The target was a YbjN domain-containing protein from Avibacterium.

Target sequence: MSNQYTAIELKETLLDQGYREVYIFNEDLVVVKAYGRTYLLGLYPDGDIQILYMLKENSPFSLSKINELNSDYRNASFFTGKDDENTLIVQFTITGLGEKLTPRKVVEGLERADAILRSVDFDDLLD

Starting minibinder: QVFNPYNPKGFKKQLKEMLAELEKKAKNGEATEEILERIQALRDVLSIMLGPDELEEFEKALK

This is the structural model for those sequences.
């Protein structure tokens, strides 16, 4: 059967795991407010769940500092948007490697995203 | 379709259009719990992408 969560299934899973602010954006996207941040959870056909965090600043981010930062984390990618150097995007992907993600793996992915984001000095990444 | 993180300007435009549509539905008496929930989620995301000042100005323009 499909490894992909539905948006309803993901929301029910997260509420069952103790998250309190979980909102369905559309059939492929769930918003989770947790740990003082707003996360976007994207549902992919292969069952992977992408966790996305976005931060907008009043000045551009340094691509060289972002590149250096990327070498420090196995499970996160840091980049700016196309033609929008004032927006930092942080992407975490939870992969089941051919299996449906368990609720525990989804929660662990969110906890790792929070831990990584707490370790980054975002002001230092500005030009 | 899942959003394209490499094009935040295009995604931002899509989100603004969705907010305008949902706010219009809510004004026209279609303020179901689901629509209000989506409006809140959309505002939270746009607050991050636009900043609070730009979001406030966009929402004023919807009135």

All structures and binding effects described here were computed with a model, and none was measured experimentally.

## Phe11 to Arg

Mutating binder Phe11 to Arg was predicted to leave the stability of the complex about unchanged. From helix 1, the phenyl ring had rested on target Leu40 and Met54, whereas arginine found no steady partner. Binder Tyr6 and Glu37 picked up packing against target Lys82 and Ile24, respectively, which may have offset the loss. The starting design remained the current lead.

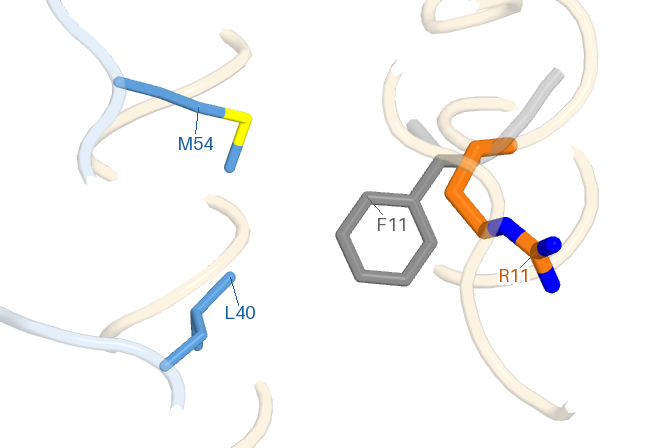
Binder Phe11 (gray) to Arg (orange), with target Leu40 and Met54 in blue. Throughout, dashed lines are the polar contacts of just the one model drawn; the text goes by what most predictions agree on, which may be fewer bonds.

## Val2 to Phe

Val2 to Phe, in the binder's N-terminal loop, made no appreciable difference to predicted stability. Both side chains lay against target Tyr44, so the larger ring apparently offered little that valine did not. Binder Phe11 gained a contact with target Leu29, but the mutation was not kept.

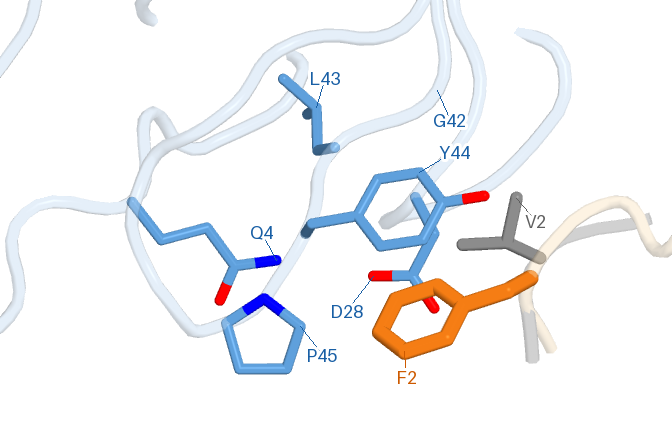
Val2 to Phe, with nearby target residues including Asp28, Tyr44 and Pro45.

## Leu15 to Thr

In helix 1, Leu15 to Thr was predicted to stabilize the complex, and this mutant became the current lead. Threonine kept leucine's contact with target Phe25, while binder Phe11, one helical turn away, now also reached target Phe25 and Leu29. The shorter side chain may have left room for that neighboring ring to settle onto the hydrophobic surface.

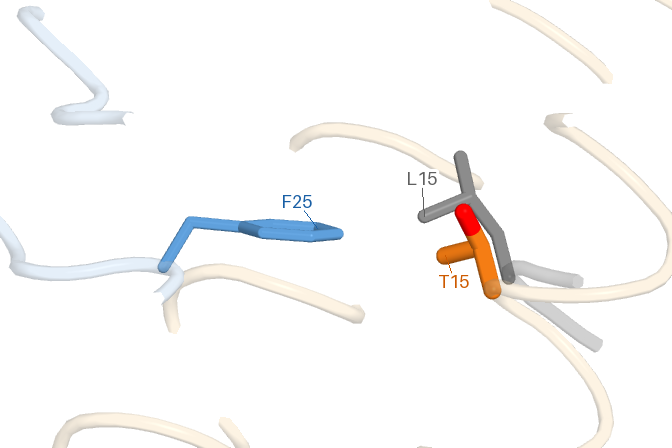
Leu15 to Thr beside target Phe25.

## Pro5 to Leu

The loop mutation Pro5 to Leu came out neutral in the prediction and was set aside. Leucine touched target Leu52 just as proline had, plausibly an even trade between nonpolar side chains. Elsewhere the changes were mixed: binder Val2 met target Asp28, for example, while binder Pro8 left target Ile89.

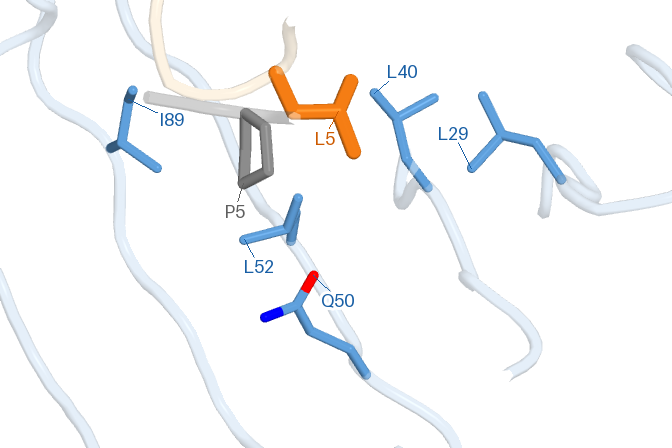
Pro5 to Leu among target Leu29, Leu40, Gln50, Leu52 and Ile89.

## Phe11 to Val

Phe11 to Val was predicted to destabilize the complex severely. In the current lead, this binder ring spanned target Phe25, Leu29, Leu40 and Met54, a patch that valine is probably too short to cover. The mutant could not be placed reliably on the target, so its contacts were unknown. Arginine had been tolerated here, but that was before Thr15, when the ring had less packing to lose. Phe11 stayed.

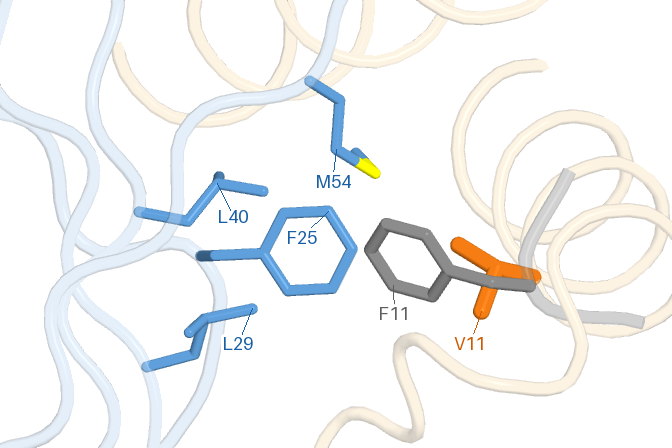
Phe11 to Val, with target Phe25, Leu29, Leu40 and Met54.

## Ile48 to His

Changing Ile48 to His in helix 2 had a destabilizing effect in the model, and isoleucine was retained. It had packed against target Thr38 and Met54, whereas histidine held only Thr38. The salt bridge from binder Glu37 to target Lys11 also disappeared. A flat, polar imidazole was probably a poorer partner for methionine than a branched hydrocarbon.

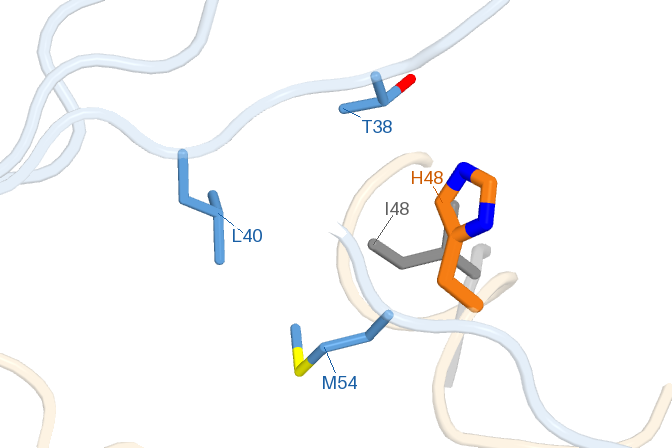
Ile48 to His near target Thr38, Leu40 and Met54.

## Phe11 to Leu

With Phe11 to Leu, the predicted effect was to destabilize the complex, so the current lead stood. Leucine still reached target Met54 but not Phe25, Leu29 or Leu40, and binder Met49 lost its own contact with Met54. Hydrophobicity alone seemed insufficient to replace the broad face of the ring.

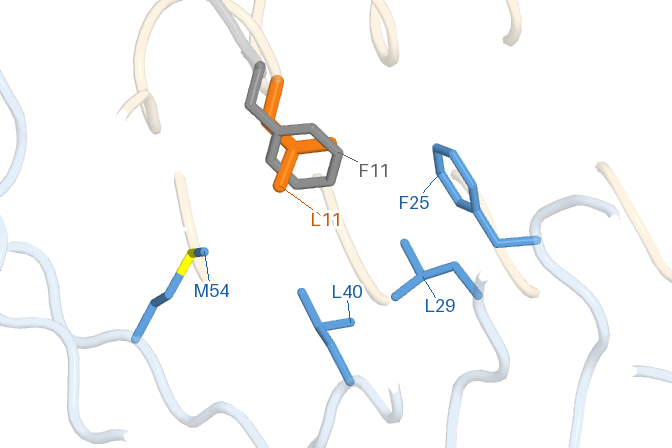
Phe11 to Leu, with target Phe25, Leu29, Leu40 and Met54.

## Val2 to Lys

Val2 to Lys was predicted neither to stabilize nor to destabilize the complex, and it was not carried forward. Lysine gave up valine's contact with target Tyr44 and formed no lasting replacement. Together with the phenylalanine result, this suggested that binder position 2 contributed little.

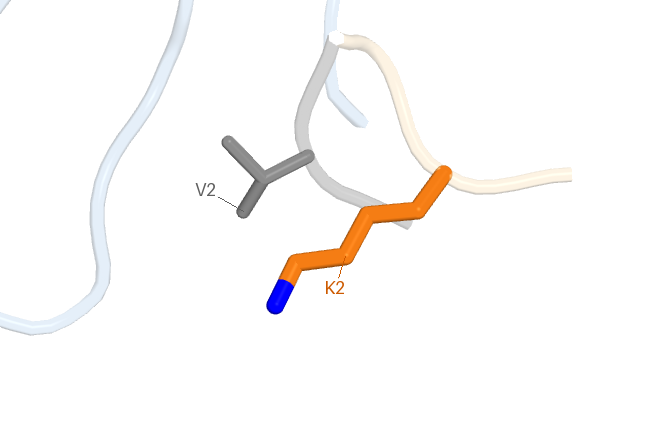
Val2 to Lys, with the old binder laid onto the new pose and no target residue close enough to draw.

## Val45 to Gly

The helix 2 mutation Val45 to Gly was computed to destabilize the complex and was dropped. Valine had sat against target Phe25 and Leu40, which glycine only grazed. Binder Ile48 gained a contact with Leu40, apparently without making up the difference. Removing the side chain likely left a gap in the hydrophobic interface, and glycine also tends to weaken helices.

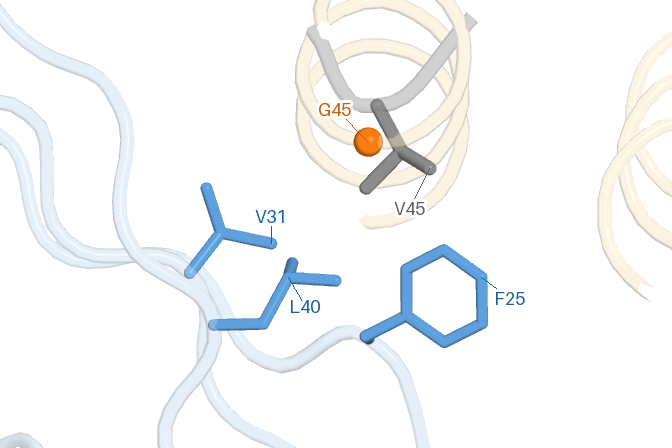
Val45 to Gly opposite target Phe25, Val31 and Leu40.

## Phe11 to Trp

For Phe11 to Trp, the model predicted a destabilized complex. The indole kept target Phe25 and Leu29 but lost Leu40 and Met54, so a bigger ring covered less of the patch. With Thr15 present, phenylalanine seemed to fit better than either the smaller or the larger hydrophobic replacements, and it remained in the binder.

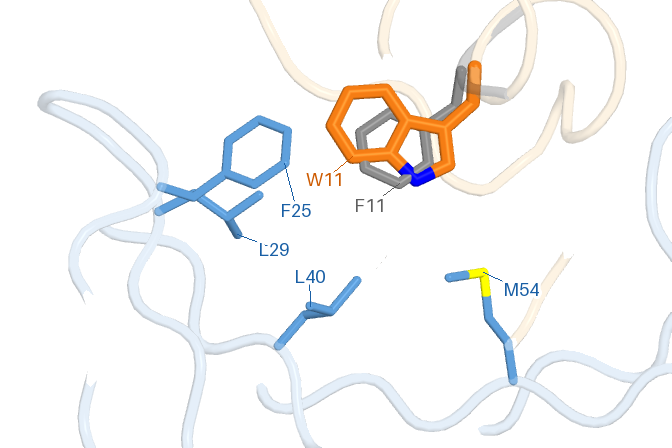
Phe11 to Trp, with target Phe25, Leu29, Leu40 and Met54.

## Glu37 to Asp

Glu37 to Asp, in helix 2, was predicted to stabilize the complex strongly, and it joined Thr15 in the current lead. Both acids formed a salt bridge with target Lys11, leaned on Tyr23 and hydrogen-bonded to the backbone of Ile24.

The differences lay elsewhere. Binder Tyr6 gained a hydrogen bond to target Gln50 and packing against Leu52 and Ile89, which binder Phe3 and Pro8 vacated. Binder Lys12 also no longer sat near the like charge of target Lys56. The shorter acid may have subtly adjusted how the binder was seated, although its own contacts did not explain the gain.

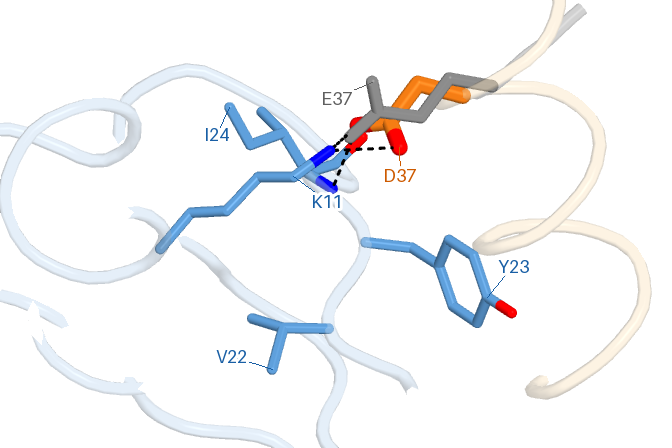
Glu37 to Asp, with target Lys11, Val22, Tyr23 and Ile24.

## Tyr6 to His

In the binder's loop, Tyr6 to His destabilized the modelled complex and was not kept. Tyrosine had hydrogen-bonded to target Gln50 and Gln91 while nestling against Leu52, Phe79, Ile89 and Gln91. Histidine preserved only the Phe79 contact and the backbone-to-backbone hydrogen bond with target Lys82. It presumably lacked the reach that let tyrosine cover nonpolar residues and engage the glutamines at once.

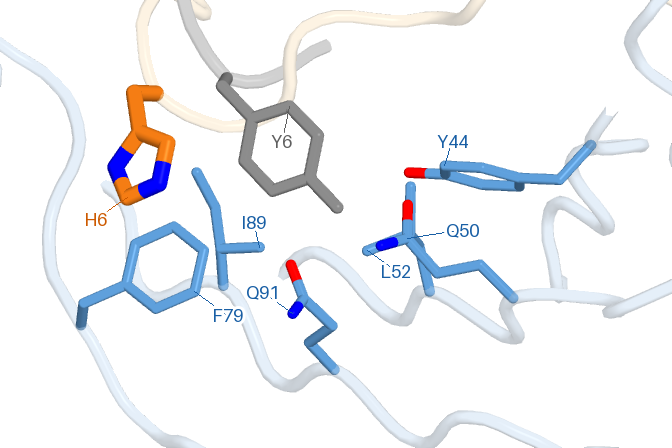
Tyr6 to His among target Tyr44, Gln50, Leu52, Phe79, Ile89 and Gln91.

## Ile48 to Thr

Ile48 to Thr produced a large predicted destabilization, leaving the current lead in place. Like histidine, threonine held target Thr38 but lost Met54, though binder Met49 picked up that partner. Threonine shares isoleucine's beta branching, so nonpolar bulk was the likelier requirement. The contacts did not make clear why the penalty was so large.

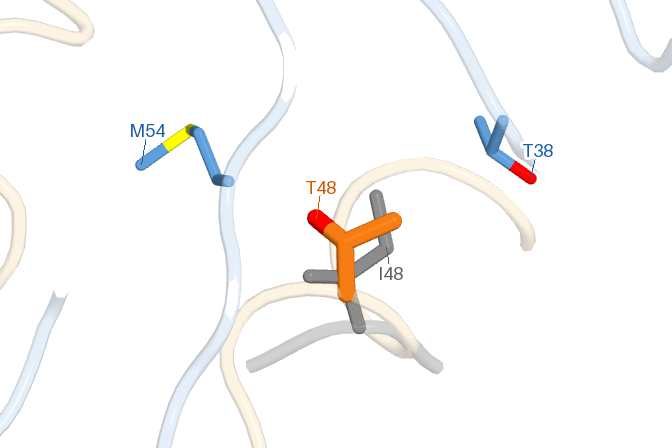
Ile48 to Thr beside target Thr38 and Met54.

## Thr15 to Glu

Mutating Thr15 to Glu was predicted to destabilize the complex greatly, so threonine stayed. Glutamate scarcely met target Phe25, binder Phe11 lost that ring too, and binder Lys9 lost its hydrogen bond to the backbone of target Asp83. Unlike leucine or threonine, glutamate carries a charge that is costly to shield from water, which may have disturbed this hydrophobic cluster.

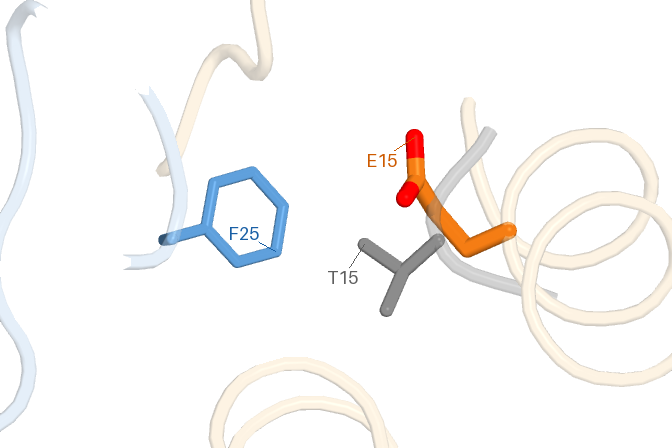
Thr15 to Glu beside target Phe25.

## Phe3 to Pro

Phe3 to Pro left predicted stability essentially where it was and was not adopted. Proline maintained this loop position's contact with target Phe25, suggesting that an aromatic ring was unnecessary here. Farther along the binder, Lys9 and Gly10 formed backbone hydrogen bonds to target Asp83, replacing the earlier bond from Lys9.

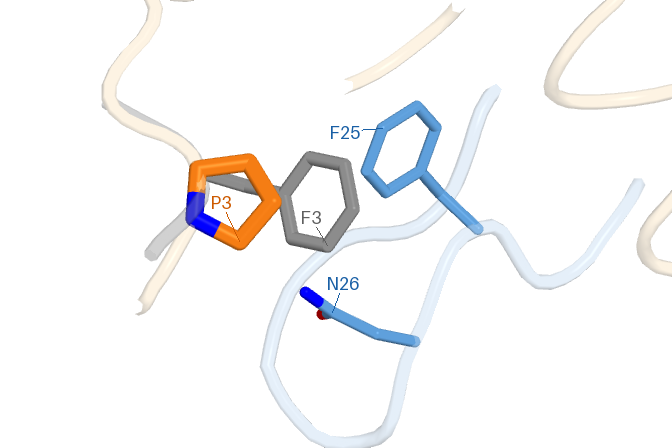
Phe3 to Pro near target Phe25 and Asn26.

## Pro5 to Phe

Pro5 to Phe was expected from the model to destabilize the complex, and proline was retained. Either residue contacted target Leu52, but in the mutant, binder Tyr6 lost its packing against target Leu52 and Ile89. Since leucine had been tolerated in an earlier lead, the likely problem was the bulky ring crowding its neighbor.

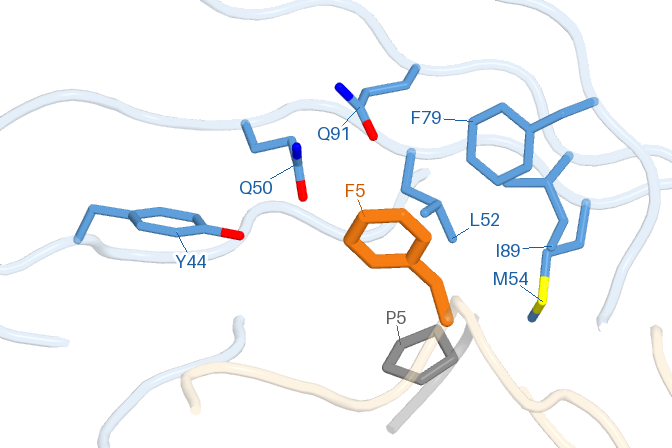
Pro5 to Phe, with target residues including Gln50, Leu52, Phe79 and Ile89.

## Leu42 to Met

In helix 2, Leu42 to Met was predicted to stabilize the complex, and it was added to the current lead. Both residues packed against target Phe25, and no other contact changed. Flexible, unbranched methionine may have fitted the aromatic ring more closely, but the contacts alone did not account for the result.

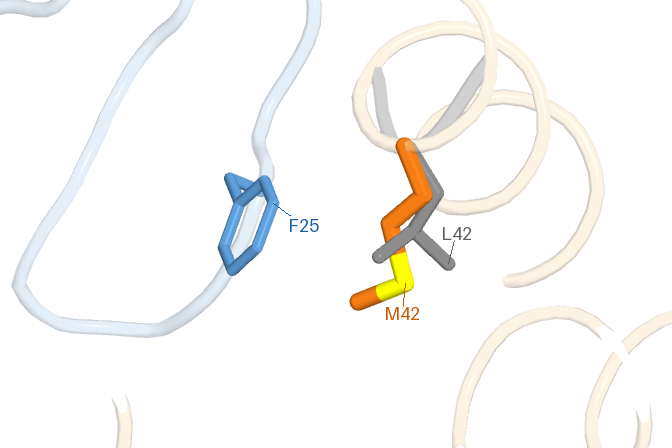
Leu42 to Met beside target Phe25.

## Asn7 to Lys

The loop mutation Asn7 to Lys destabilized the predicted complex and was discarded. Asparagine had only brushed target Lys82, and lysine had no consistent partner. The binder shifted, with its Tyr6 losing the hydrogen bond to target Gln50 and meeting Met54, Gly81 and Asp84. Binder Phe3 and Pro5 left target Phe25 and Leu40, respectively. Repulsion from Lys82 or an altered loop shape could have been responsible.

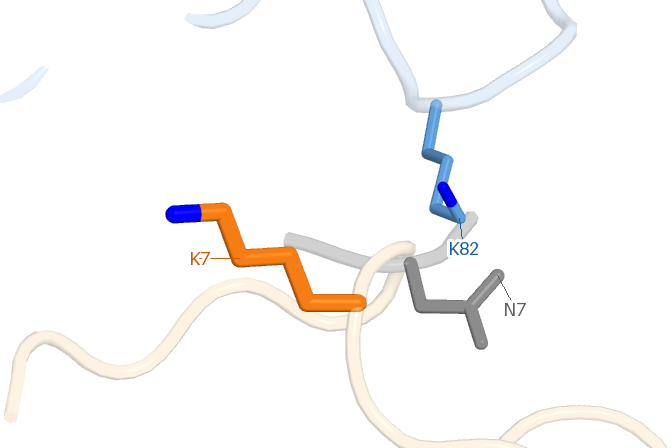
Asn7 to Lys near target Lys82.

## What the predictions favored

The best design combined Leu15 to Thr, Glu37 to Asp and Leu42 to Met. It was predicted to form a far more stable complex than the starting binder, with a confidently modelled interface.

Final sequence: QVFNPYNPKGFKKQTKEMLAELEKKAKNGEATEEILDRIQAMRDVLSIMLGPDELEEFEKALK

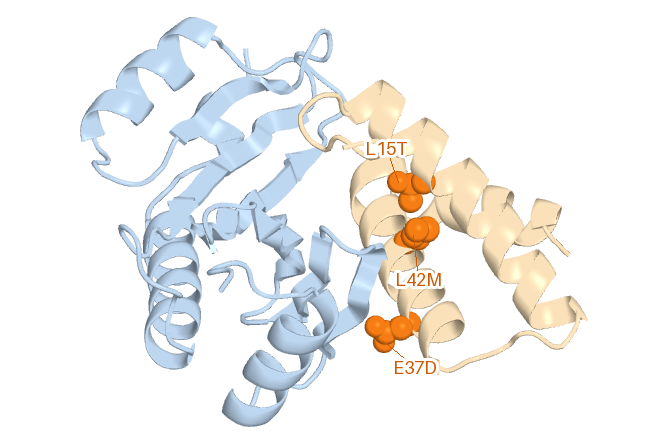
The final complex, with the target pale blue, the binder pale orange and the mutated side chains Thr15, Asp37 and Met42 as orange spheres.

The predictions favored close nonpolar coverage of the target's strands around Phe25, Leu29, Leu40 and Met54. On the binder, that meant phenylalanine at 11 paired with a small, uncharged threonine at 15, methionine at 42, and branched hydrophobic side chains at 45 and 48.

Polar anchors complemented this patch. Binder position 37 did best with a short acid facing target Lys11, and position 6 with a tyrosine reaching target Gln50 and Gln91. Binder Arg38, Ala41 and Asp44 also contacted the target but were never varied, while positions 2 and 3 tolerated the replacements tried.

The changes to avoid, according to the model, were resizing Phe11 once Thr15 was present, an acid at 15, glycine at 45, polar residues at 48, and histidine at 6. Phenylalanine at 5 and lysine at 7 were also disfavored, probably because they disturbed how Tyr6 sat against the target.